# Minibinder variants against a gamma-butyrobetaine hydroxylase-like domain

The target was a gamma-butyrobetaine hydroxylase-like N-terminal domain-containing protein from Gammaproteobacteria, possibly just one domain of it.

Target sequence: MDAPSALRNSRSETVLRLEWADGERQALSHARLRGACPCAQCKAARLRGVIATVDPDVRLERIALQGYGVQLVFSDGHERGIYPWDYLRELGGTP

Starting binder sequence: MEELLSELSLEDLIDLLMEFEEILWESPHSELGEIFHRRLTRIRSRRELVRFLAALEEEIERMSRSDGGASAIAEFFYDIIREKLRRR

The two are predicted to dock like this:
Amino acid sequence: MDAPSALRNSRSETVLRLEWADGERQALSHARLRGACPCAQCKAARLRGVIATVDPDVRLERIALQGYGVQLVFSDGHERGIYPWDYLRELGGTP
Amino acid sequence: MEELLSELSLEDLIDLLMEFEEILWESPHSELGEIFHRRLTRIRSRRELVRFLAALEEEIERMSRSDGGASAIAEFFYDIIREKLRRR
Repeated sequence: MDAPSALRNSRSETVLRLEWADGERQALSHARLRGACPCAQCKAARLRGVIATVDPDVRLERIALQGYGVQLVFSDGHERGIYPWDYLRELGGTP
Repeated sequence: MEELLSELSLEDLIDLLMEFEEILWESPHSELGEIFHRRLTRIRSRRELVRFLAALEEEIERMSRSDGGASAIAEFFYDIIREKLRRR
């Protein structure tokens, strides 16, 4: 999956905005992204059957590019989530 | 490998997953880091976790024939698995 043509974090709207090469645009809320964190710790919680409560006020504070996706760092200190581009696109296409 | 991993508890499998994430966090942009993080998103069950770890080990073994970094990771992976099986 290729990188998006645009990636912008909106602090005022608390969304991450993506535009893909084919022109599709997506807005993913910071809370949605935090709740979908794919890191091993979050995955372990899901596998144990634990329903994590996502703080609705959580904010995406930093984005670090990894080539195949992005590391997202959140206001709650959670930093180990790396979101591949196909995963991000899938999140934006599913309600 | 899949048969051996299937002998482990969910908590031991999660421990393995977290050990791999810790190792690969040093180079998340590497080929192996990419494989790990892309496939990690697909795990939804214990059975899928077992398959993920087995497939990851297979890929590490393939890469270890030409990459000393992957060879070190392969050895570390086996050491962890052997330790967990010893506790049986």

All structures and binding outcomes here are computer predictions, not measurements.

## 1. Leu10Phe + His37Ala

This variant ranked worse than the starting design. The binder's Phe10 reached target Arg48 as well as Leu47, while Ala37 stayed against target Tyr68 and Ile82 but lost histidine's hydrogen bond to Tyr68. Removing the ring at 37 may have been costly, although the two changes were not separated.

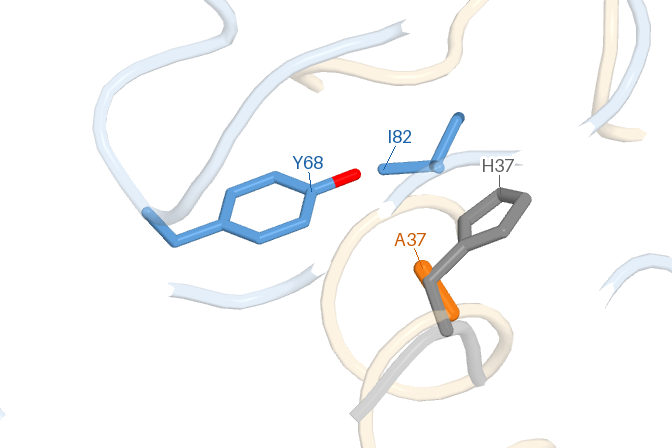
His37Ala beside target Tyr68 and Ile82, with the old side chain gray, the new one orange and target residues blue. Dashes in these pictures mark polar contacts in a single prediction; the discussion ignores those that don't recur across predictions.

## 2. His37Tyr + Thr41Ile

The pair ranked about level with the starting design, which remained the current lead. Tyr37 kept a ring against target Tyr68 and Ile82, without the hydrogen bond. Ile41 preserved threonine's packing on target Pro38, Pro84 and Tyr87 and added a backbone hydrogen bond to Lys43. Binder Arg38 lost its salt bridge to target Asp86, so gains and losses may have cancelled.

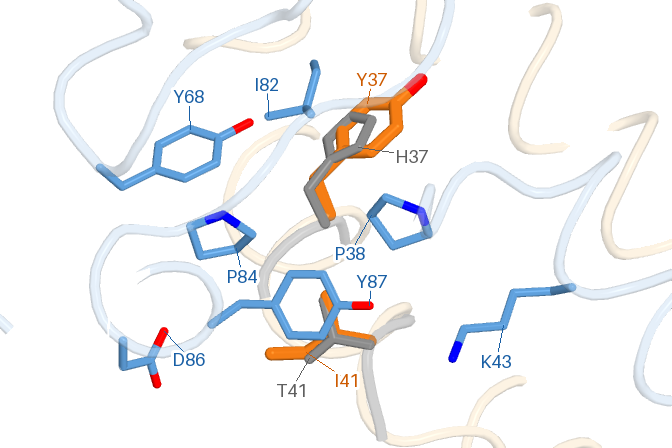
Thr41Ile and His37Tyr with target Pro38, Lys43, Tyr68, Ile82, Pro84 and Tyr87.

## 3. Ile14Leu + Pro28Gly + His37Tyr + Leu40Asn

Together these changes ranked worse. Leu14 added contact with target Leu47, and Tyr37 hydrogen-bonded to the backbone of target Arg80. However, Gly28 gave up the loop proline's contacts with target Gln66, Tyr68 and Ile82. Asn40 exchanged leucine's packing on target Pro38, Cys39 and Lys43 for a hydrogen bond to the Pro38 backbone, probably poor compensation for the nonpolar surface removed.

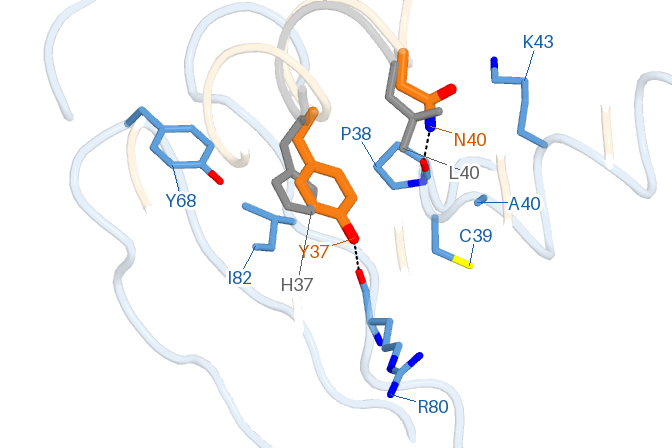
His37Tyr and Leu40Asn near target Pro38, Cys39, Lys43, Tyr68, Arg80 and Ile82.

## 4. Glu21Arg + Pro28Ala + Arg38Ile + Leu40Asn

The variant ranked far worse. Arg21 lost glutamate's hydrogen bond to the backbone of target Ala40. It bonded to the Arg80 backbone instead, but brought two positive charges together. Ala28 had no stable target contact, Ile38 could not form the salt bridge to target Asp86, and Asn40 again sacrificed packing. Any of these could have contributed.

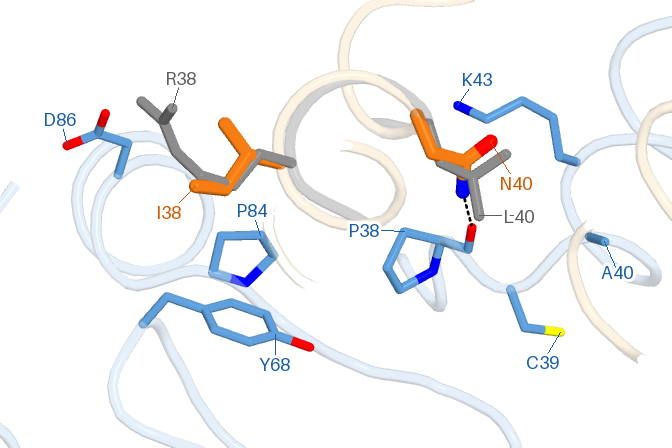
Leu40Asn and Arg38Ile with target Pro38, Lys43, Tyr68, Pro84 and Asp86.

## 5. Glu21Ile + Glu34Val

Replacing both glutamates ranked far worse. The binder shifted on the target: Ile21 no longer held target Ala40, Val34 left Tyr68 and only grazed Asp86, and binder Glu11 lost its salt bridge to target Arg48. Isoleucine's side chain cannot accept a backbone hydrogen bond, so the change at 21 may have removed an anchor.

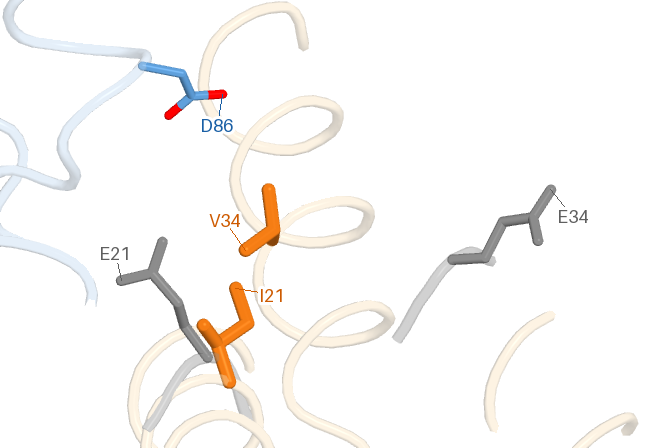
Glu21Ile and Glu34Val with target Asp86, the old binder overlaid on the new pose.

## 6. Ile14Arg + Glu22Tyr + Pro28Val + Leu49Thr

This combination ranked worse than the current lead. Arg14 hydrogen-bonded to the backbone of target Ala44 but sat near the like-charged Arg48. Tyr22 gave up the salt bridge to target Arg80, and Val28 lost proline's contacts. Thr49 gained packing on target Leu47, which apparently did not offset the poorer match to the target's arginines and the other losses.

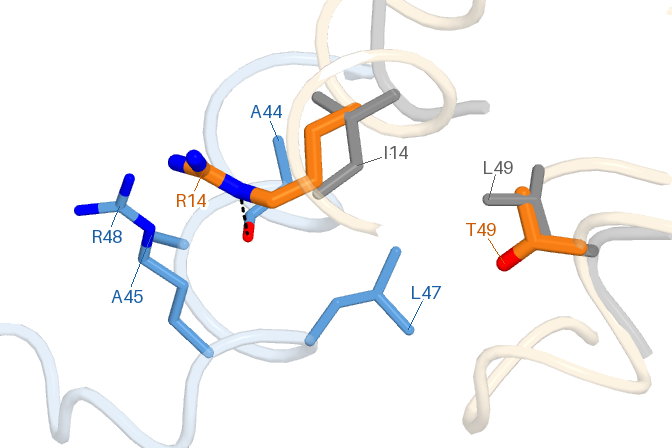
Ile14Arg and Leu49Thr beside target Ala44, Leu47 and Arg48.

## 7. Glu22Asp + His37Val + Ile43Trp + Arg46Trp

These changes ranked far worse, although most contacts survived. Asp22 still paired with target Arg80, Trp43 kept isoleucine's contacts with target Lys43 and Leu47, and position 46 remained peripheral. Val37 packed on target Tyr68, Ile82 and Pro84 without histidine's ring or hydrogen bond. Valine also suits helices poorly, but the contacts did not explain so large a drop.

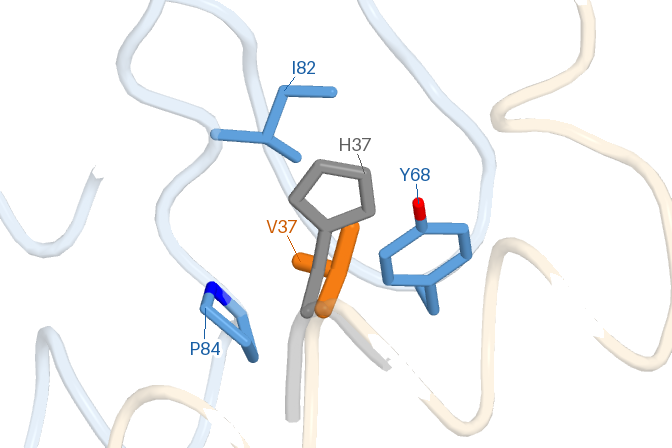
His37Val against target Tyr68, Ile82 and Pro84.

## 8. Ile14Ala + Met18Ala + Glu21Ile + Pro28Ser

The result ranked far worse. Ala14 offered less surface to target Ala44 and Arg48, and Ala18 scarcely reached Ala40 and Gln41, where methionine had packed. Ile21 contacted the target but lacked the hydrogen bond to Ala40. Ser28 retained only its backbone bond to target Tyr68. The binder's second helix had probably lost both bulk and polar anchoring.

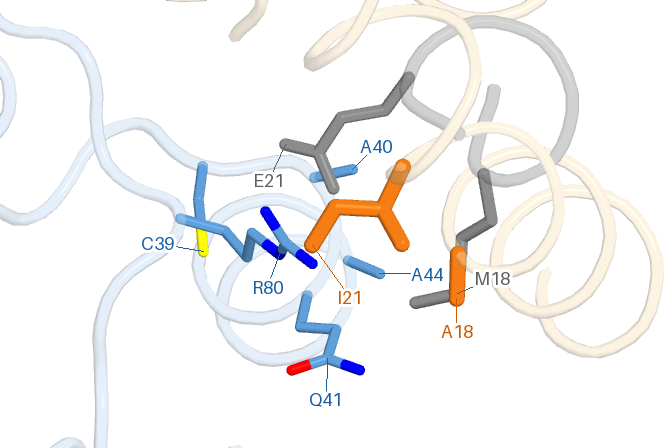
Glu21Ile and Met18Ala facing target Ala40, Gln41 and Arg80.

## 9. Leu40Ile + Leu85Trp

This pair ranked better and became the current lead. Ile40 kept the backbone hydrogen bond and packing with target Lys43, while trading Pro38 and Cys39 for Ala40. Binder Leu17 also gained contact with target Lys43, though binder Trp25 and Pro28 lost some packing. Position 85 had no consistent target contact before or after. A better nonpolar fit at 40 was plausible, but an indirect effect of Trp85 could not be excluded.

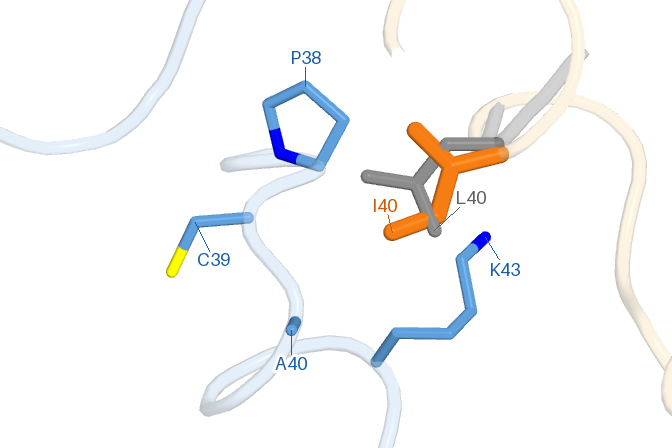
Leu40Ile among target Pro38, Cys39, Ala40 and Lys43.

## 10. Glu22Phe + Arg42Lys

Against the new lead, this variant ranked far worse. No reliable binding pose emerged, so its contacts could not be assigned. In the lead, binder Glu22 paired with target Arg80, and binder Arg42 with target Asp86 and Glu90. Phenylalanine cannot form a salt bridge, and lysine keeps the charge but spans two partners less readily than arginine.

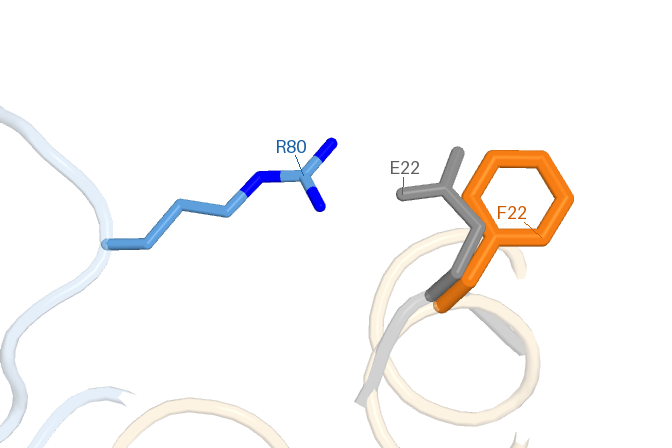
Glu22Phe near target Arg80, with the variant overlaid on the earlier design's pose.

## 11. Ile14Leu + Leu16Ile + Glu22Asp + His37Tyr

The variant ranked better, and all four changes were carried into the current lead. Leu14 added target Leu47 to its packing on Ala44 and Arg48. Asp22 preserved the salt bridge to target Arg80, while position 16 stayed off the interface. Tyr37 packed on target Tyr68 and Ile82, exchanging the hydrogen bond to Tyr68 for one to the Arg80 backbone. Binder Trp25 regained target Gln71 and Ile82. Broader packing with polar anchoring maintained probably helped, though no single change could be credited.

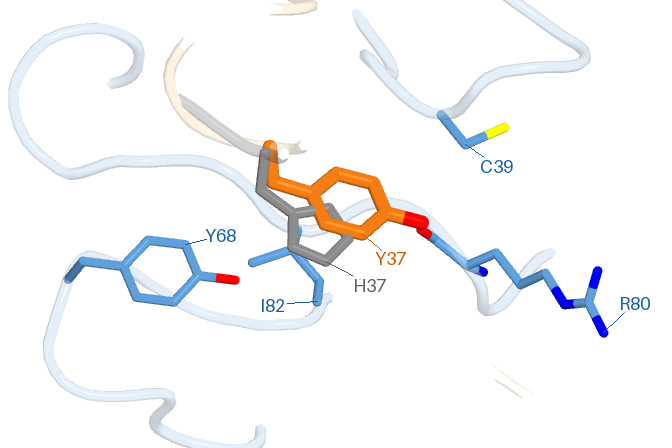
His37Tyr with target Tyr68, Arg80 and Ile82.

## 12. Glu21Phe + Trp25Gln + Arg38Leu + Thr41Ile

This set ranked far worse than the current lead. Phe21 kept glutamate's packing but not its hydrogen bond to target Ala40. Gln25 only brushed target Arg80, where tryptophan had covered Gln71, Arg80 and Ile82. Leu38 moved from target Tyr68 to Pro84, and Ile41 retained only Tyr87. Losing the anchor and the large aromatic surface seemed the likeliest causes.

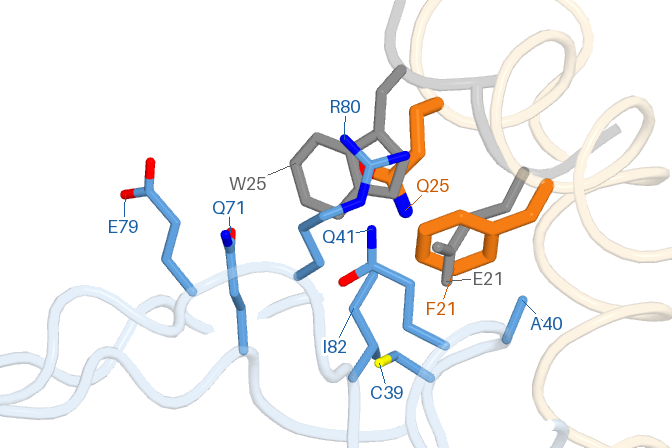
Glu21Phe and Trp25Gln near target Ala40, Gln71, Arg80 and Ile82.

## 13. Glu34Ala + Arg38Phe

The two changes ranked worse. Both original binder residues packed on target Tyr68. Ala34 still touched it with a smaller side chain, whereas Phe38 contacted target Pro84 instead. Thinner coverage of the tyrosine may have mattered, as may the loss of a charge pair one helical turn apart within the binder.

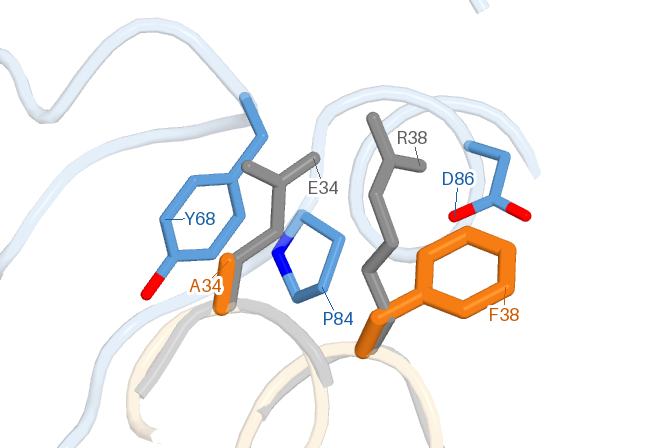
Arg38Phe and Glu34Ala with target Tyr68, Pro84 and Asp86.

## 14. Tyr37Val + Arg42Phe

A far worse ranking followed. Val37 packed on target Tyr68, Ile82 and Pro84 but lost the hydrogen bond to the Arg80 backbone. Phe42 lay against target Asp86 and Tyr87, placing a nonpolar ring beside an acid that arginine had only lightly touched. As in variant 7, valine at 37 accompanied a large drop, suggesting that this site preferred a polar ring.

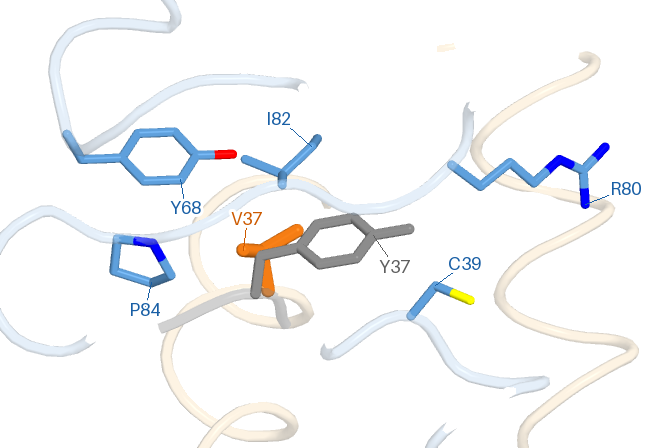
Tyr37Val beside target Tyr68, Arg80, Ile82 and Pro84.

## 15. Met18Ile + Arg44Glu

The ranking was essentially unchanged, and the current lead was kept. Ile18 reproduced methionine's packing on target Ala40, Gln41 and Ala44, suggesting that either sizeable nonpolar side chain would serve. Binder loop position 44 only skimmed target Leu47 with either charge.

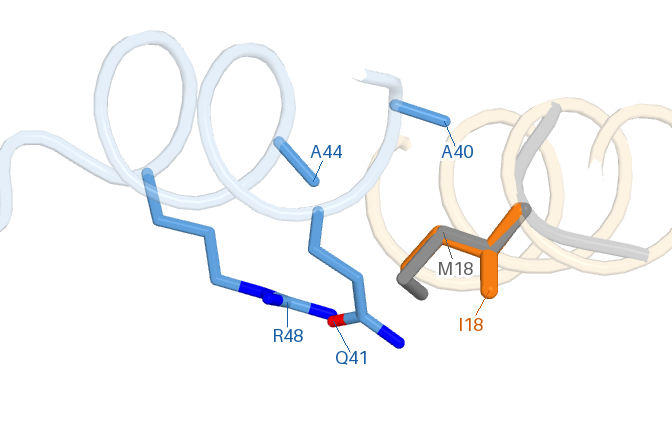
Met18Ile facing target Ala40, Gln41 and Ala44.

## 16. Asp15Glu + Met18Ile + Gly33Met + Ile40Asn

This variant ranked worse. Glu15 lost a marginal contact with target Arg48, Ile18 again preserved packing, and Met33 only grazed target Tyr68 and Ile82. Asn40 replaced packing on target Pro38, Ala40 and Lys43 with a hydrogen bond to the Pro38 backbone, and binder Tyr37 lost contact with target Tyr68. The outcome again fitted a nonpolar preference at 40.

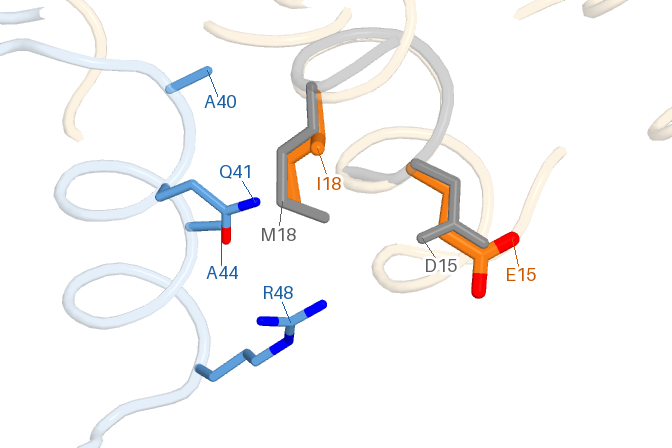
Met18Ile and Asp15Glu near target Ala40, Gln41, Ala44 and Arg48.

## 17. Leu10Met + Glu11Lys + Ile40Ser + Arg44Ile

These changes ranked worse than the current lead. Positions 10 and 44 stayed at the fringe of target Leu47, while Lys11 abolished the salt bridge to target Arg48. Ser40 kept only its backbone hydrogen bond to target Lys43. Nearby, binder Thr41 lost target Pro38 and binder Ile43 lost Lys43, suggesting that the bulk at 40 had supported its neighbours.

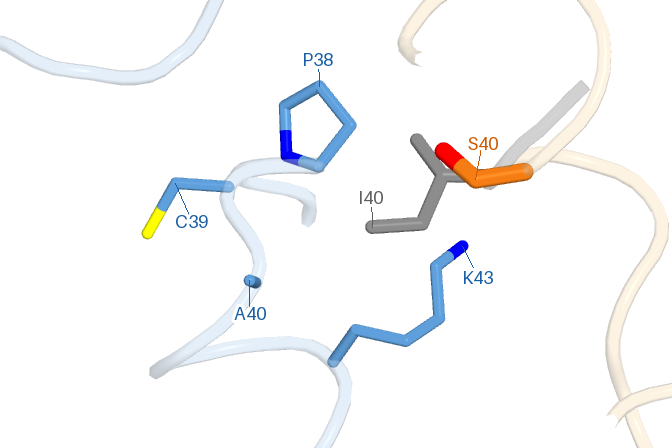
Ile40Ser with target Pro38, Cys39, Ala40 and Lys43.

## Final design and target preferences

Variant 11 was the best design overall. It ranked better than the start, had a confidently predicted interface, and carried Ile14Leu + Leu16Ile + Glu22Asp + His37Tyr + Leu40Ile + Leu85Trp.

Final binder sequence: MEELLSELSLEDLLDILMEFEDILWESPHSELGEIFYRRITRIRSRRELVRFLAALEEEIERMSRSDGGASAIAEFFYDIIREKWRRR

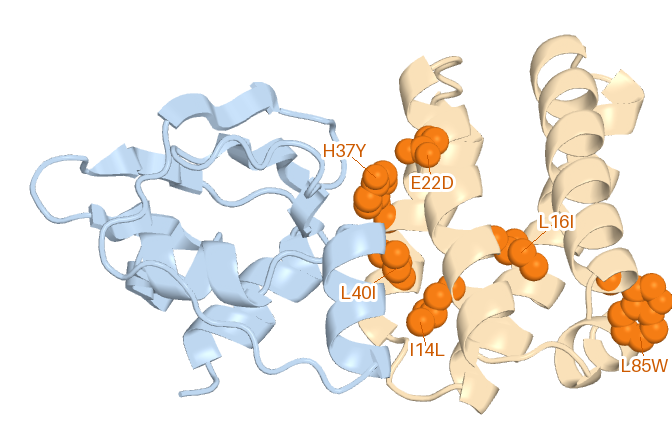
The final complex, with the target pale blue, the binder pale orange and side chains that differ from the start as orange spheres.

The predictions favored an interface carried by the binder's second and third helices, although changes came in groups and each preference remained an inference. Sizeable nonpolar residues suited binder positions 14, 17, 18 and 40, covering the target surface from Pro38 to Arg48. Trp25 covered target Gln71, Arg80 and Ile82. A polar ring at 37, tyrosine in the final design, lay against target Tyr68 and Ile82, with binder Glu34 and Arg38 also on Tyr68. Binder Thr41 packed on target Pro38, Pro84 and Tyr87.

Acidic residues were favored at 11 and 22, opposite target Arg48 and Arg80, and at 21, where glutamate bonded to the Ala40 backbone. Every variant replacing Glu21 ranked far worse. The predictions also argued against positive charges near those arginines, alanine or valine at 37, small or polar residues at 40, and replacing Pro28 or Arg42.